Mutating a minibinder against an ester cyclase

The target is an ester cyclase from Actinomycetota.

Target sequence: MSPEELRALVRRHIEAGFNLGDWTVCQETLADDYTAFYGADGEANVGRDEYVKACRFLRKSFPDVNITIEDLVVEGDKVVMRYTERGTLTGRGFLGIEPEGQAYAKPGTTVYRVADGRLAESWGVEDTLGWFRQLGKVPDLG

Starting minibinder sequence: MRTKEEVIKEIEDLLEYIEEEKDFIPYMMKRARNKQEEKAIKNKRVTAPKLNAAKLKRLIKELLS

A model of the two together, with the target as the first chain:
């Protein structure tokens, strides 16, 4: 795939899939064995179905959840997406937080590896504590 | 005024949401980068059931009123 095609794949996954709540597009752009790596040193991982299930759940609390792609950098078979995720808690409650219209902006970076025209792996970093602080319910961690 | 069928539907939807929220918390634990994030997520395991219980109590009162 050309760099342009690699960027288009990521835009389709995010803008046509995630941002519109089109879970068919979201799943189709991920490989069947898609793996998202998380945690310290990438020790934890999540497969395609668990990842999409989590995205669907998030939208029930934040019906307007949206990812703005700030940058797409292509090198070889990898695409680096720098982004800002935004949402407003207007749906169902979220993890013990009542829906009062709380807004958030959560910056993040995800590296995707592309194989066979689909997103095969990802490594992402985002600020979960900053996210919870914006929603107003982070206990003092000491 | 909501019908009894509408209140029952909302109760059923809340119960489904509770099951899904239980799966989302372990997903968030996998994403935790350090002990501070882990502690914040673990705190939600306590607070989320309290919110869900309060909502359910309000819906049951409405159904019985």
């Amino acid at each position: 795939m050309s760099p342009e095609e690699l960027r288009a794949l990521v835009r389709r996954h995010i803008e046509a899939g995630f941002n519109l709540g089109d879970w068919t597009v979201c799943q189709e752009t991920l490989a069947d064995d898609y793996t998202a790596f998380y945690g310290a040193d990438g020790e934890a991982n999540v497969g395609r179905d668990e990842y999409v299930k989590a995205c669907r759940f998030l939208r029930k609390s934040f019906p307007d959840v949206n990812i703005t792609i700030e940058d797409l950098v292509v090198e070889g078979d990898k695409v680096v997406m720098r982004y800002t995720e935004r949402g407003t808690l207007t749906g169902r409650g979220f993890l013990g937080i009542e829906p009062e219209g709380q807004a958030y902006a959560k910056p993040g970076t995800t590296v995707y590896r592309v194989a066979d025209g689909r997103l095969a792996e990802s490594w992402g970093v985002e600020d979960t504590l900053g996210w919870f602080r914006q929603l107003g319910k982070v206990p003092d961690l000491g | 005024m909501r019908t009894k069928e509408e209140v029952i539907k909302e109760i059923e939807d809340l119960l489904e949401y509770i099951e899904e929220e239980k799966d989302f918390i372990p997903y968030m634990m996998k994403r935790a980068r350090n002990k501070q994030e882990e502690k914040a997520i673990k705190n939600k395991r306590v607070t989320a059931p309290k919110l869900n219980a309060a909502k359910l109590k309000r819906l049951i009162k409405e159904l019985l009123s």

Every structure and binding outcome here comes from prediction, and none has been measured.

With R31K, in the binder's first helix, the predicted hold on the target is essentially unchanged. Arg31 lies against the target's Tyr38 and forms a salt bridge with its Glu126, with the like charge of its Lys106 close by. Lysine reproduces all of this, so either long, positive side chain seems to serve. The starting sequence remains the working design.

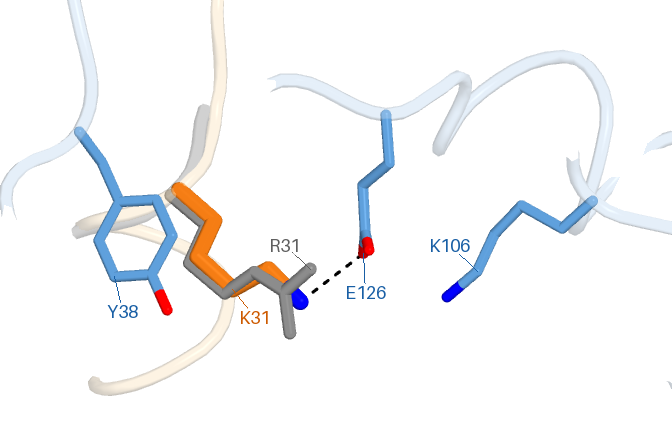
R31K beside target Tyr38, Lys106 and Glu126, with the old side chain in gray, the new one in orange and target residues in blue. Only one of the repeated predictions is pictured each time, with dashes for its possible hydrogen bonds; the text follows the consensus of the predictions, so the two can differ.

For E20S with E21Q, both in the first helix, the predicted call is far worse. Ser20 still meets target Phe57 but gives up the salt bridge to target Lys60. Gln21 only grazes target Phe57 and Leu95, and lacks the hydrogen bond Glu21 makes to the Leu95 backbone. Binder Tyr17 also loses its contacts with target Phe57 and Gly93. The whole patch appears to loosen, though the blame cannot be divided between the mutations. Both are dropped.

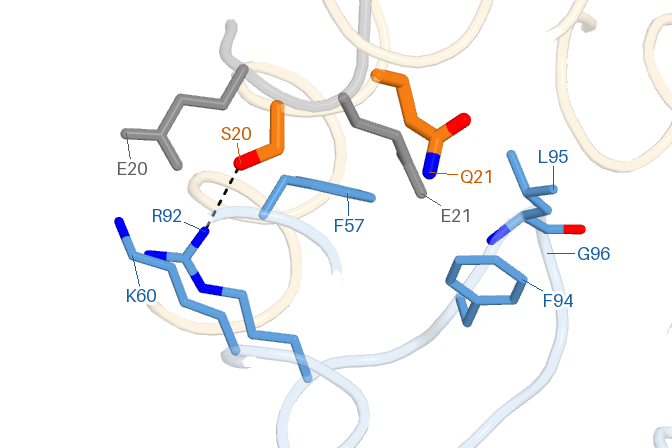
E20S and E21Q with target Phe57, Lys60, Arg92, Phe94, Leu95 and Gly96.

The L51Y mutant is predicted to bind better. Leu51, in the binder's second helix, rests against Gly96 and Glu98 of a target loop. Tyrosine keeps those contacts, extends to Gly93 of the same loop and hydrogen bonds to Glu98. A flat ring with a polar tip plausibly suits this surface, where glycines leave the backbone exposed beside an acid. L51Y enters the working design.

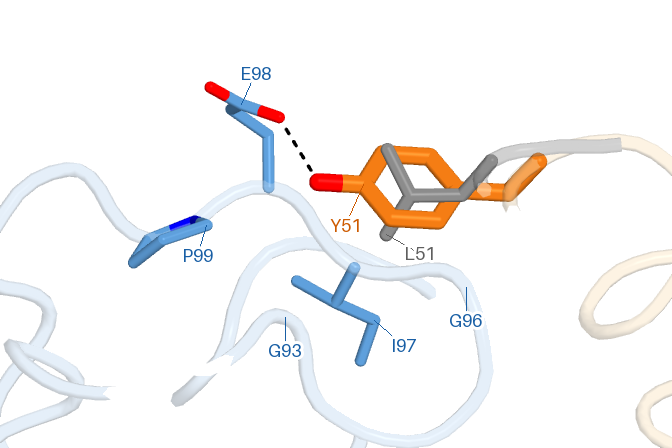
L51Y with target Gly93, Gly96, Ile97, Glu98 and Pro99.

With Y17H in the first helix and K44A in the second, the modelled hold tightens. His17 does what tyrosine did, touching target Phe57 and Arg92 and hydrogen bonding to the backbone of target Gly93. Ala44 keeps lysine's contact with target Leu95 but no longer reaches target Phe132. The gains are among the neighbours: binder Glu16 and Glu20 form salt bridges with Arg92, and binder Thr47 hydrogen bonds to the Leu95 backbone. Smaller side chains may let the target loop settle against the helices, but neither mutation can be credited alone. Both are carried forward.

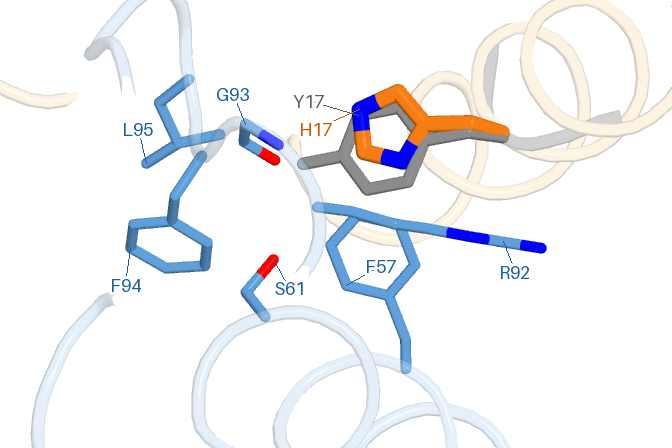
Y17H with target Phe57, Ser61 and Arg92 through Leu95.

For E12L with R31K, both in the first helix, the computed call is no real difference. Binder position 12 has no lasting contact with the target as either glutamate or leucine. In the working design Arg31 now hydrogen bonds to target Tyr38; lysine loses that bond but stays against the ring and keeps the salt bridge to target Glu126. Neither mutation is kept.

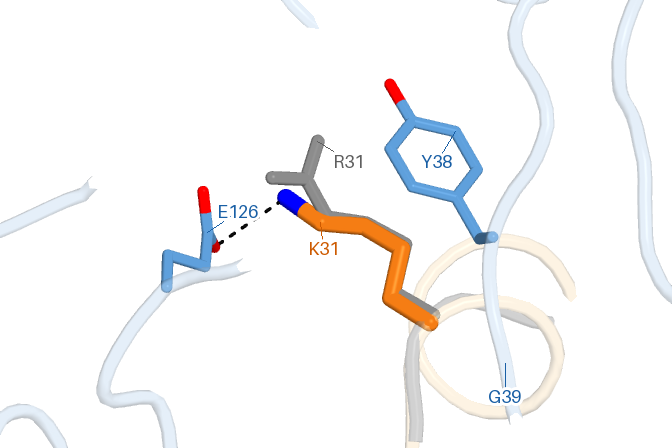
R31K with target Tyr38, Gly39 and Glu126.

The mutant combining F24Y and R31K is expected to bind about equally. Phe24, in the binder's first helix, sits in a hydrophobic patch formed by target Ala54, Phe57, Phe94 and Leu95. Tyrosine retains these contacts apart from Leu95, and Lys31 again pairs with target Glu126. The extra hydroxyl seems to be accommodated without benefit, and the working design stands.

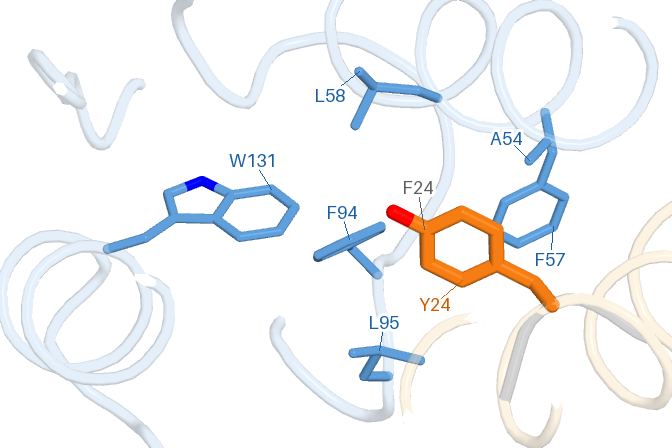
F24Y among target Ala54, Phe57, Leu58, Phe94, Leu95 and Trp131.

With R31K alone on the present working design, the predicted hold is about the same. The salt bridge to target Glu126 survives while the hydrogen bond to target Tyr38 goes. That bond may be worth little, or new contacts from binder Gln36 and Lys39 to the target's C-terminal tail may offset it. Arg31 stays.

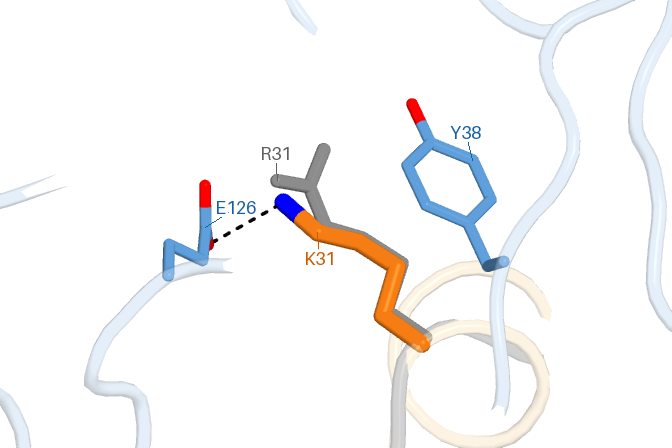
R31K with target Tyr38 and Glu126.

For T47S, in the second helix, the prediction is no difference. Thr47 hydrogen bonds to the backbone of target Leu95 and to target Lys137. Serine keeps a hydroxyl and the backbone bond, which suggests that the methyl group and the link to Lys137 are dispensable. The working design retains threonine.

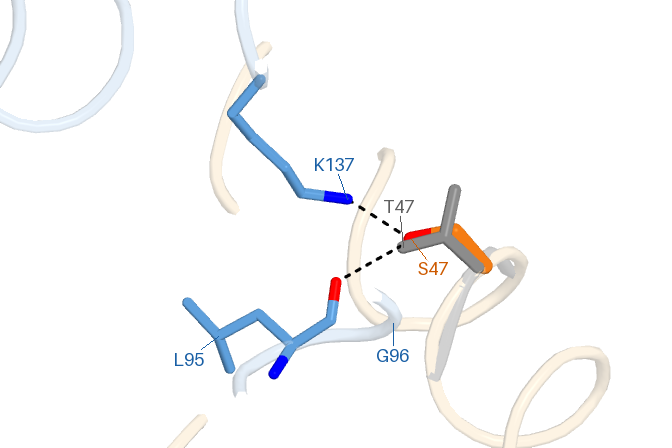
T47S with target Leu95, Gly96 and Lys137.

The mutant carrying F24W and A44R is predicted to bind worse. Both new side chains actually gain contacts. Trp24 keeps the hydrophobic patch, reaches target Trp131 and hydrogen bonds to the backbone of target Ala54. Arg44 reaches target Phe132 and Lys137 and bonds to the backbone of target Leu95. Meanwhile binder Thr47 loses its bonds to Leu95 and Lys137. The added bulk may displace interactions that fitted better, although either mutation could be responsible. Both are discarded.

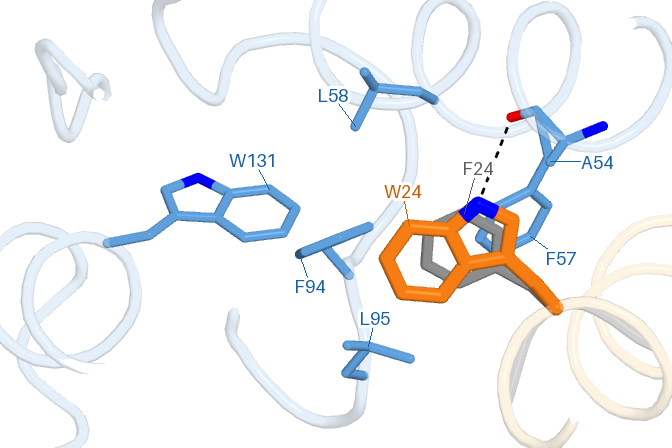
F24W among target Ala54, Phe57, Leu58, Phe94, Leu95 and Trp131.

With Y51L, which restores the starting residue, the computed hold hardly changes. Leucine gives up the contact with target Gly93 and the hydrogen bond to target Glu98, but lies along target Gly96, Ile97 and Glu98. Tyrosine's earlier advantage may therefore depend on the background, which now includes His17 and Ala44 in the binder; the contacts do not show why. Tyr51 stays.

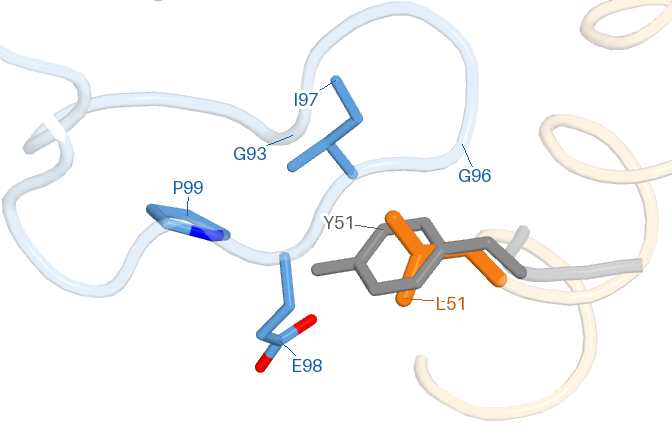
Y51L with target Gly93, Gly96, Ile97, Glu98 and Pro99.

For Q36A, in the second helix, the modelled call is no difference. Glutamine and alanine alike only brush target Leu129 and Leu141, so there is apparently little to lose by shortening this side chain. The mutation is not adopted.

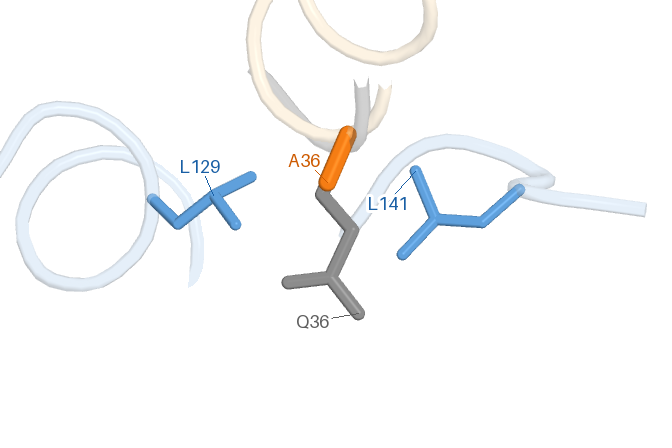
Q36A with target Leu129 and Leu141.

The Y51E mutant is expected to bind worse. Glutamate still touches target Gly96, but it loses target Gly93 and replaces the hydrogen bond to target Glu98 with a close approach of negative charges. Since leucine manages without that bond in the same background, repulsion and the loss of nonpolar surface are the likelier causes. Tyrosine is retained.

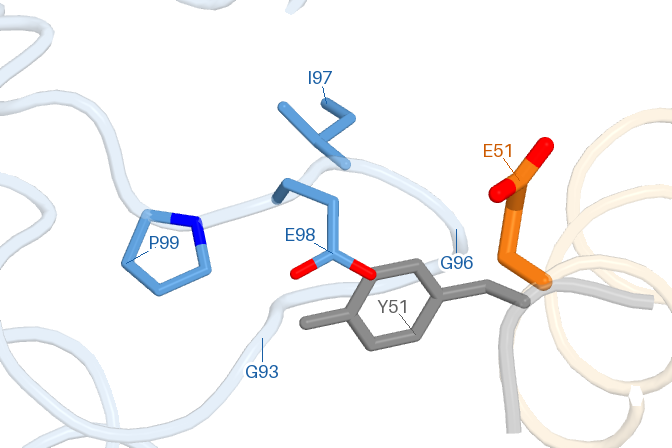
Y51E with target Gly93, Gly96, Ile97, Glu98 and Pro99.

With A32T, in the loop between the binder's helices, the predicted hold stays much as it is. Alanine makes only glancing contact with target Gly39 and Ala40, and threonine does no more, as one might expect at the rim of an interface. Ala32 remains.

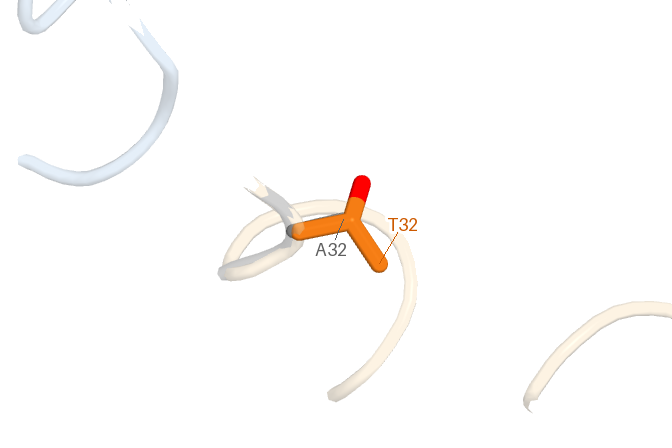
A32T, with no target residue near enough to be drawn.

For D23W, in the first helix, the computed call is no difference. Asp23 forms a salt bridge with target Lys53. Tryptophan cannot, but it spreads across Glu50, Lys53 and Ala54 on the target helix. The broader contact may repay the lost charge pair, or the position may simply matter little. The working design keeps aspartate.

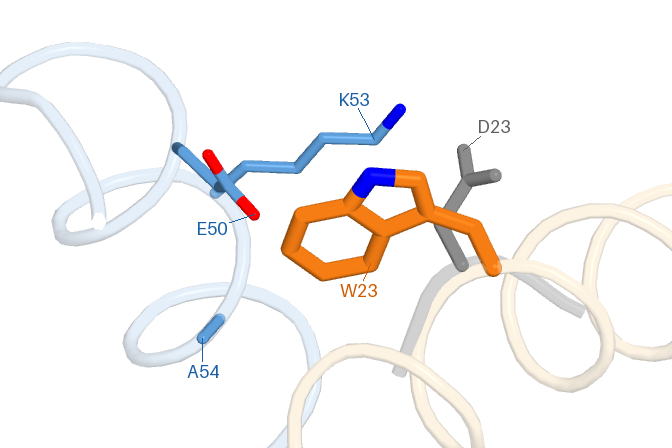
D23W with target Glu50, Lys53 and Ala54.

The mutant with K30L in the first helix and A48H in the second is predicted to bind far worse. Lys30 runs along target Ala44 and Val46 and ends in a salt bridge with target Glu50; leucine keeps only the contact with that alanine. His48 touches target Leu95, as Ala48 does, and adds a hydrogen bond to the backbone of target Gly96, but binder Thr47 loses its bond to Leu95. A lost charge pair and crowding at the target loop are both plausible costs, and this mutant cannot separate them. Neither mutation is kept.

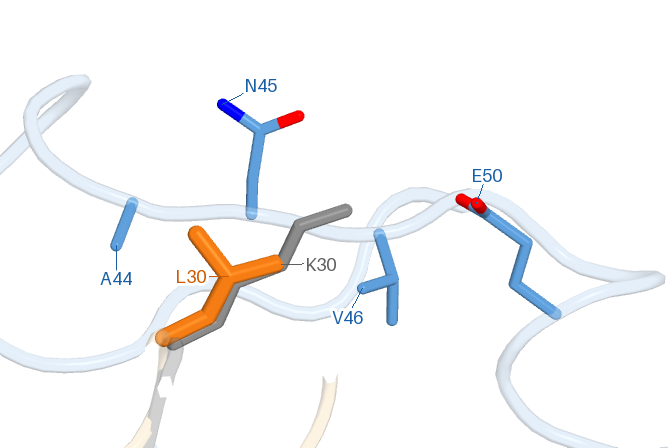
K30L with target Ala44, Asn45, Val46 and Glu50.

With E21Q and Y27L, both in the first helix, the modelled hold loosens. Gln21 here preserves glutamate's contacts with target Phe57 and Leu95, including the backbone hydrogen bond, and Leu27 meets target Val46 and Ala54 just as tyrosine does. Binder Lys30 slips off Val46 but gains a bond to the backbone of target Asn45. These contacts do not really explain the decline. Both mutations are dropped.

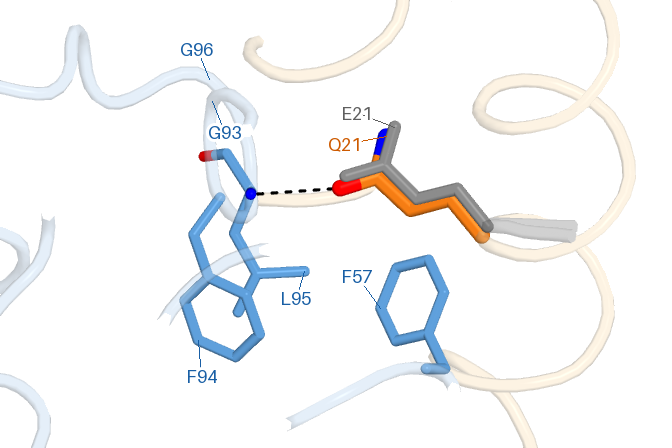
E21Q with target Phe57 and Gly93 through Gly96.

For E20M with A32I, the prediction is no appreciable difference. Met20 gives up the salt bridges to target Lys60 and Arg92 and instead lies against target Arg56, Phe57 and Lys60, while Arg92 switches from binder Glu16 to binder Glu10. Ile32 finds no stable partner. Position 20 thus seems able to do without its charge, perhaps provided the side chain is long enough to cover the target helix. The working design is unchanged.

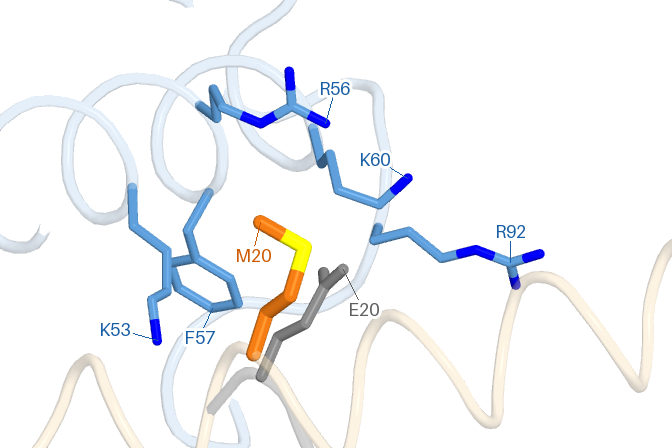
E20M with target Lys53, Arg56, Phe57, Lys60 and Arg92.

The I41E mutant is predicted to bind far worse. Ile41, in the binder's second helix, sits against target Phe132, and glutamate meets the same ring, so the explanation probably lies in the chemistry of the contact. A carboxylate pressed against a hydrophobic residue must shed water and gets no salt bridge or hydrogen bond from it in return. Isoleucine stays.

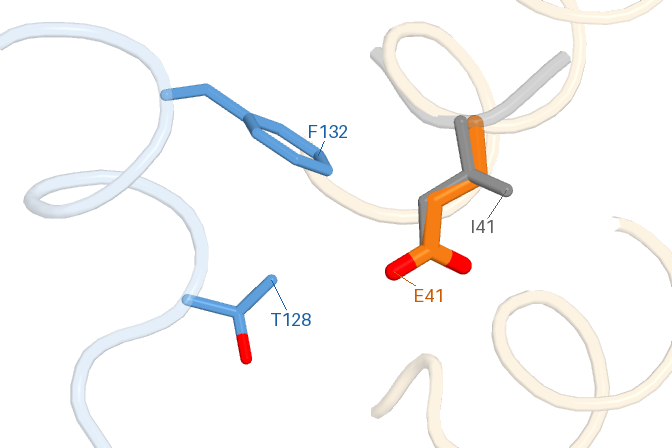
I41E with target Thr128 and Phe132.

With R33W in the connecting loop and A48L in the second helix, the computed hold loosens. Trp33 keeps arginine's contact with target Val125 and adds target Gly39 and Ala40, but loses the hydrogen bond to the backbone of target Glu126. Leu48 still touches target Leu95, yet binder Glu21 and Thr47 both lose their bonds to that residue's backbone. This echoes A48H and suggests that bulk at position 48 disturbs the target loop, though neither replacement is tested alone. Both mutations are rejected.

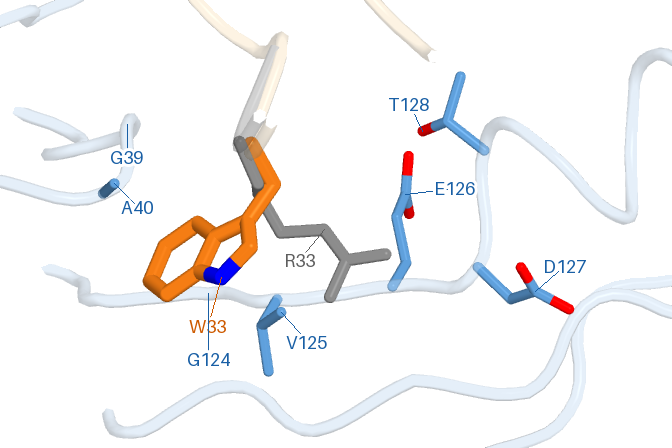
R33W with target Gly39, Ala40 and Gly124 through Thr128.

The best design overall carries Y17H, K44A and L51Y. It is predicted to bind far better than the starting design, and its interface is modelled with confidence.

Final sequence: MRTKEEVIKEIEDLLEHIEEEKDFIPYMMKRARNKQEEKAIKNARVTAPKYNAAKLKRLIKELLS

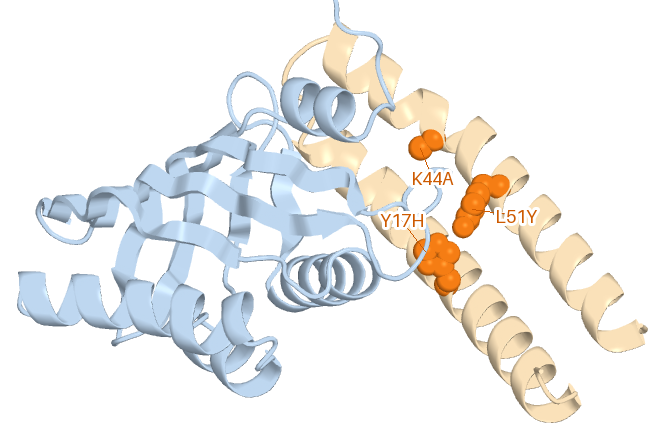
The final complex, with the target in pale blue, the binder in pale orange and the side chains from Y17H, K44A and L51Y as orange spheres.

The predictions favor a binder that covers the target's hydrophobic surface at Phe57, Phe94, Leu95, Trp131 and Phe132. Binder Phe24, Ile25, Met28, Ala40 and Ile41 provide much of that cover. Position 24 accepts phenylalanine or tyrosine, while tryptophan appears only in a weaker pair. Position 41 is best left hydrophobic, since an acid there is the most damaging single mutation tried.

They also favor hydrogen bonds from binder His17, Glu21 and a hydroxyl side chain at 47 to the target backbone at Gly93 and Leu95, with alanine at binder positions 44 and 48. Every mutant that enlarges either alanine loses the bond from Thr47 to Leu95 and fares worse, although each carries another mutation. Glu21 and Tyr27 are worth keeping on similarly paired evidence. Binder position 51 takes tyrosine or leucine, but a negative charge facing target Glu98 is to be avoided.

Around this core, the models favor complementary charges: binder Lys30 for target Glu50, arginine or lysine at binder position 31 for target Glu126, and acids within reach of target Arg92. Binder positions 20 and 23 can trade their salt bridges for larger nonpolar side chains at no predicted cost, and the substitutions tried at 12, 32 and 36 make little difference.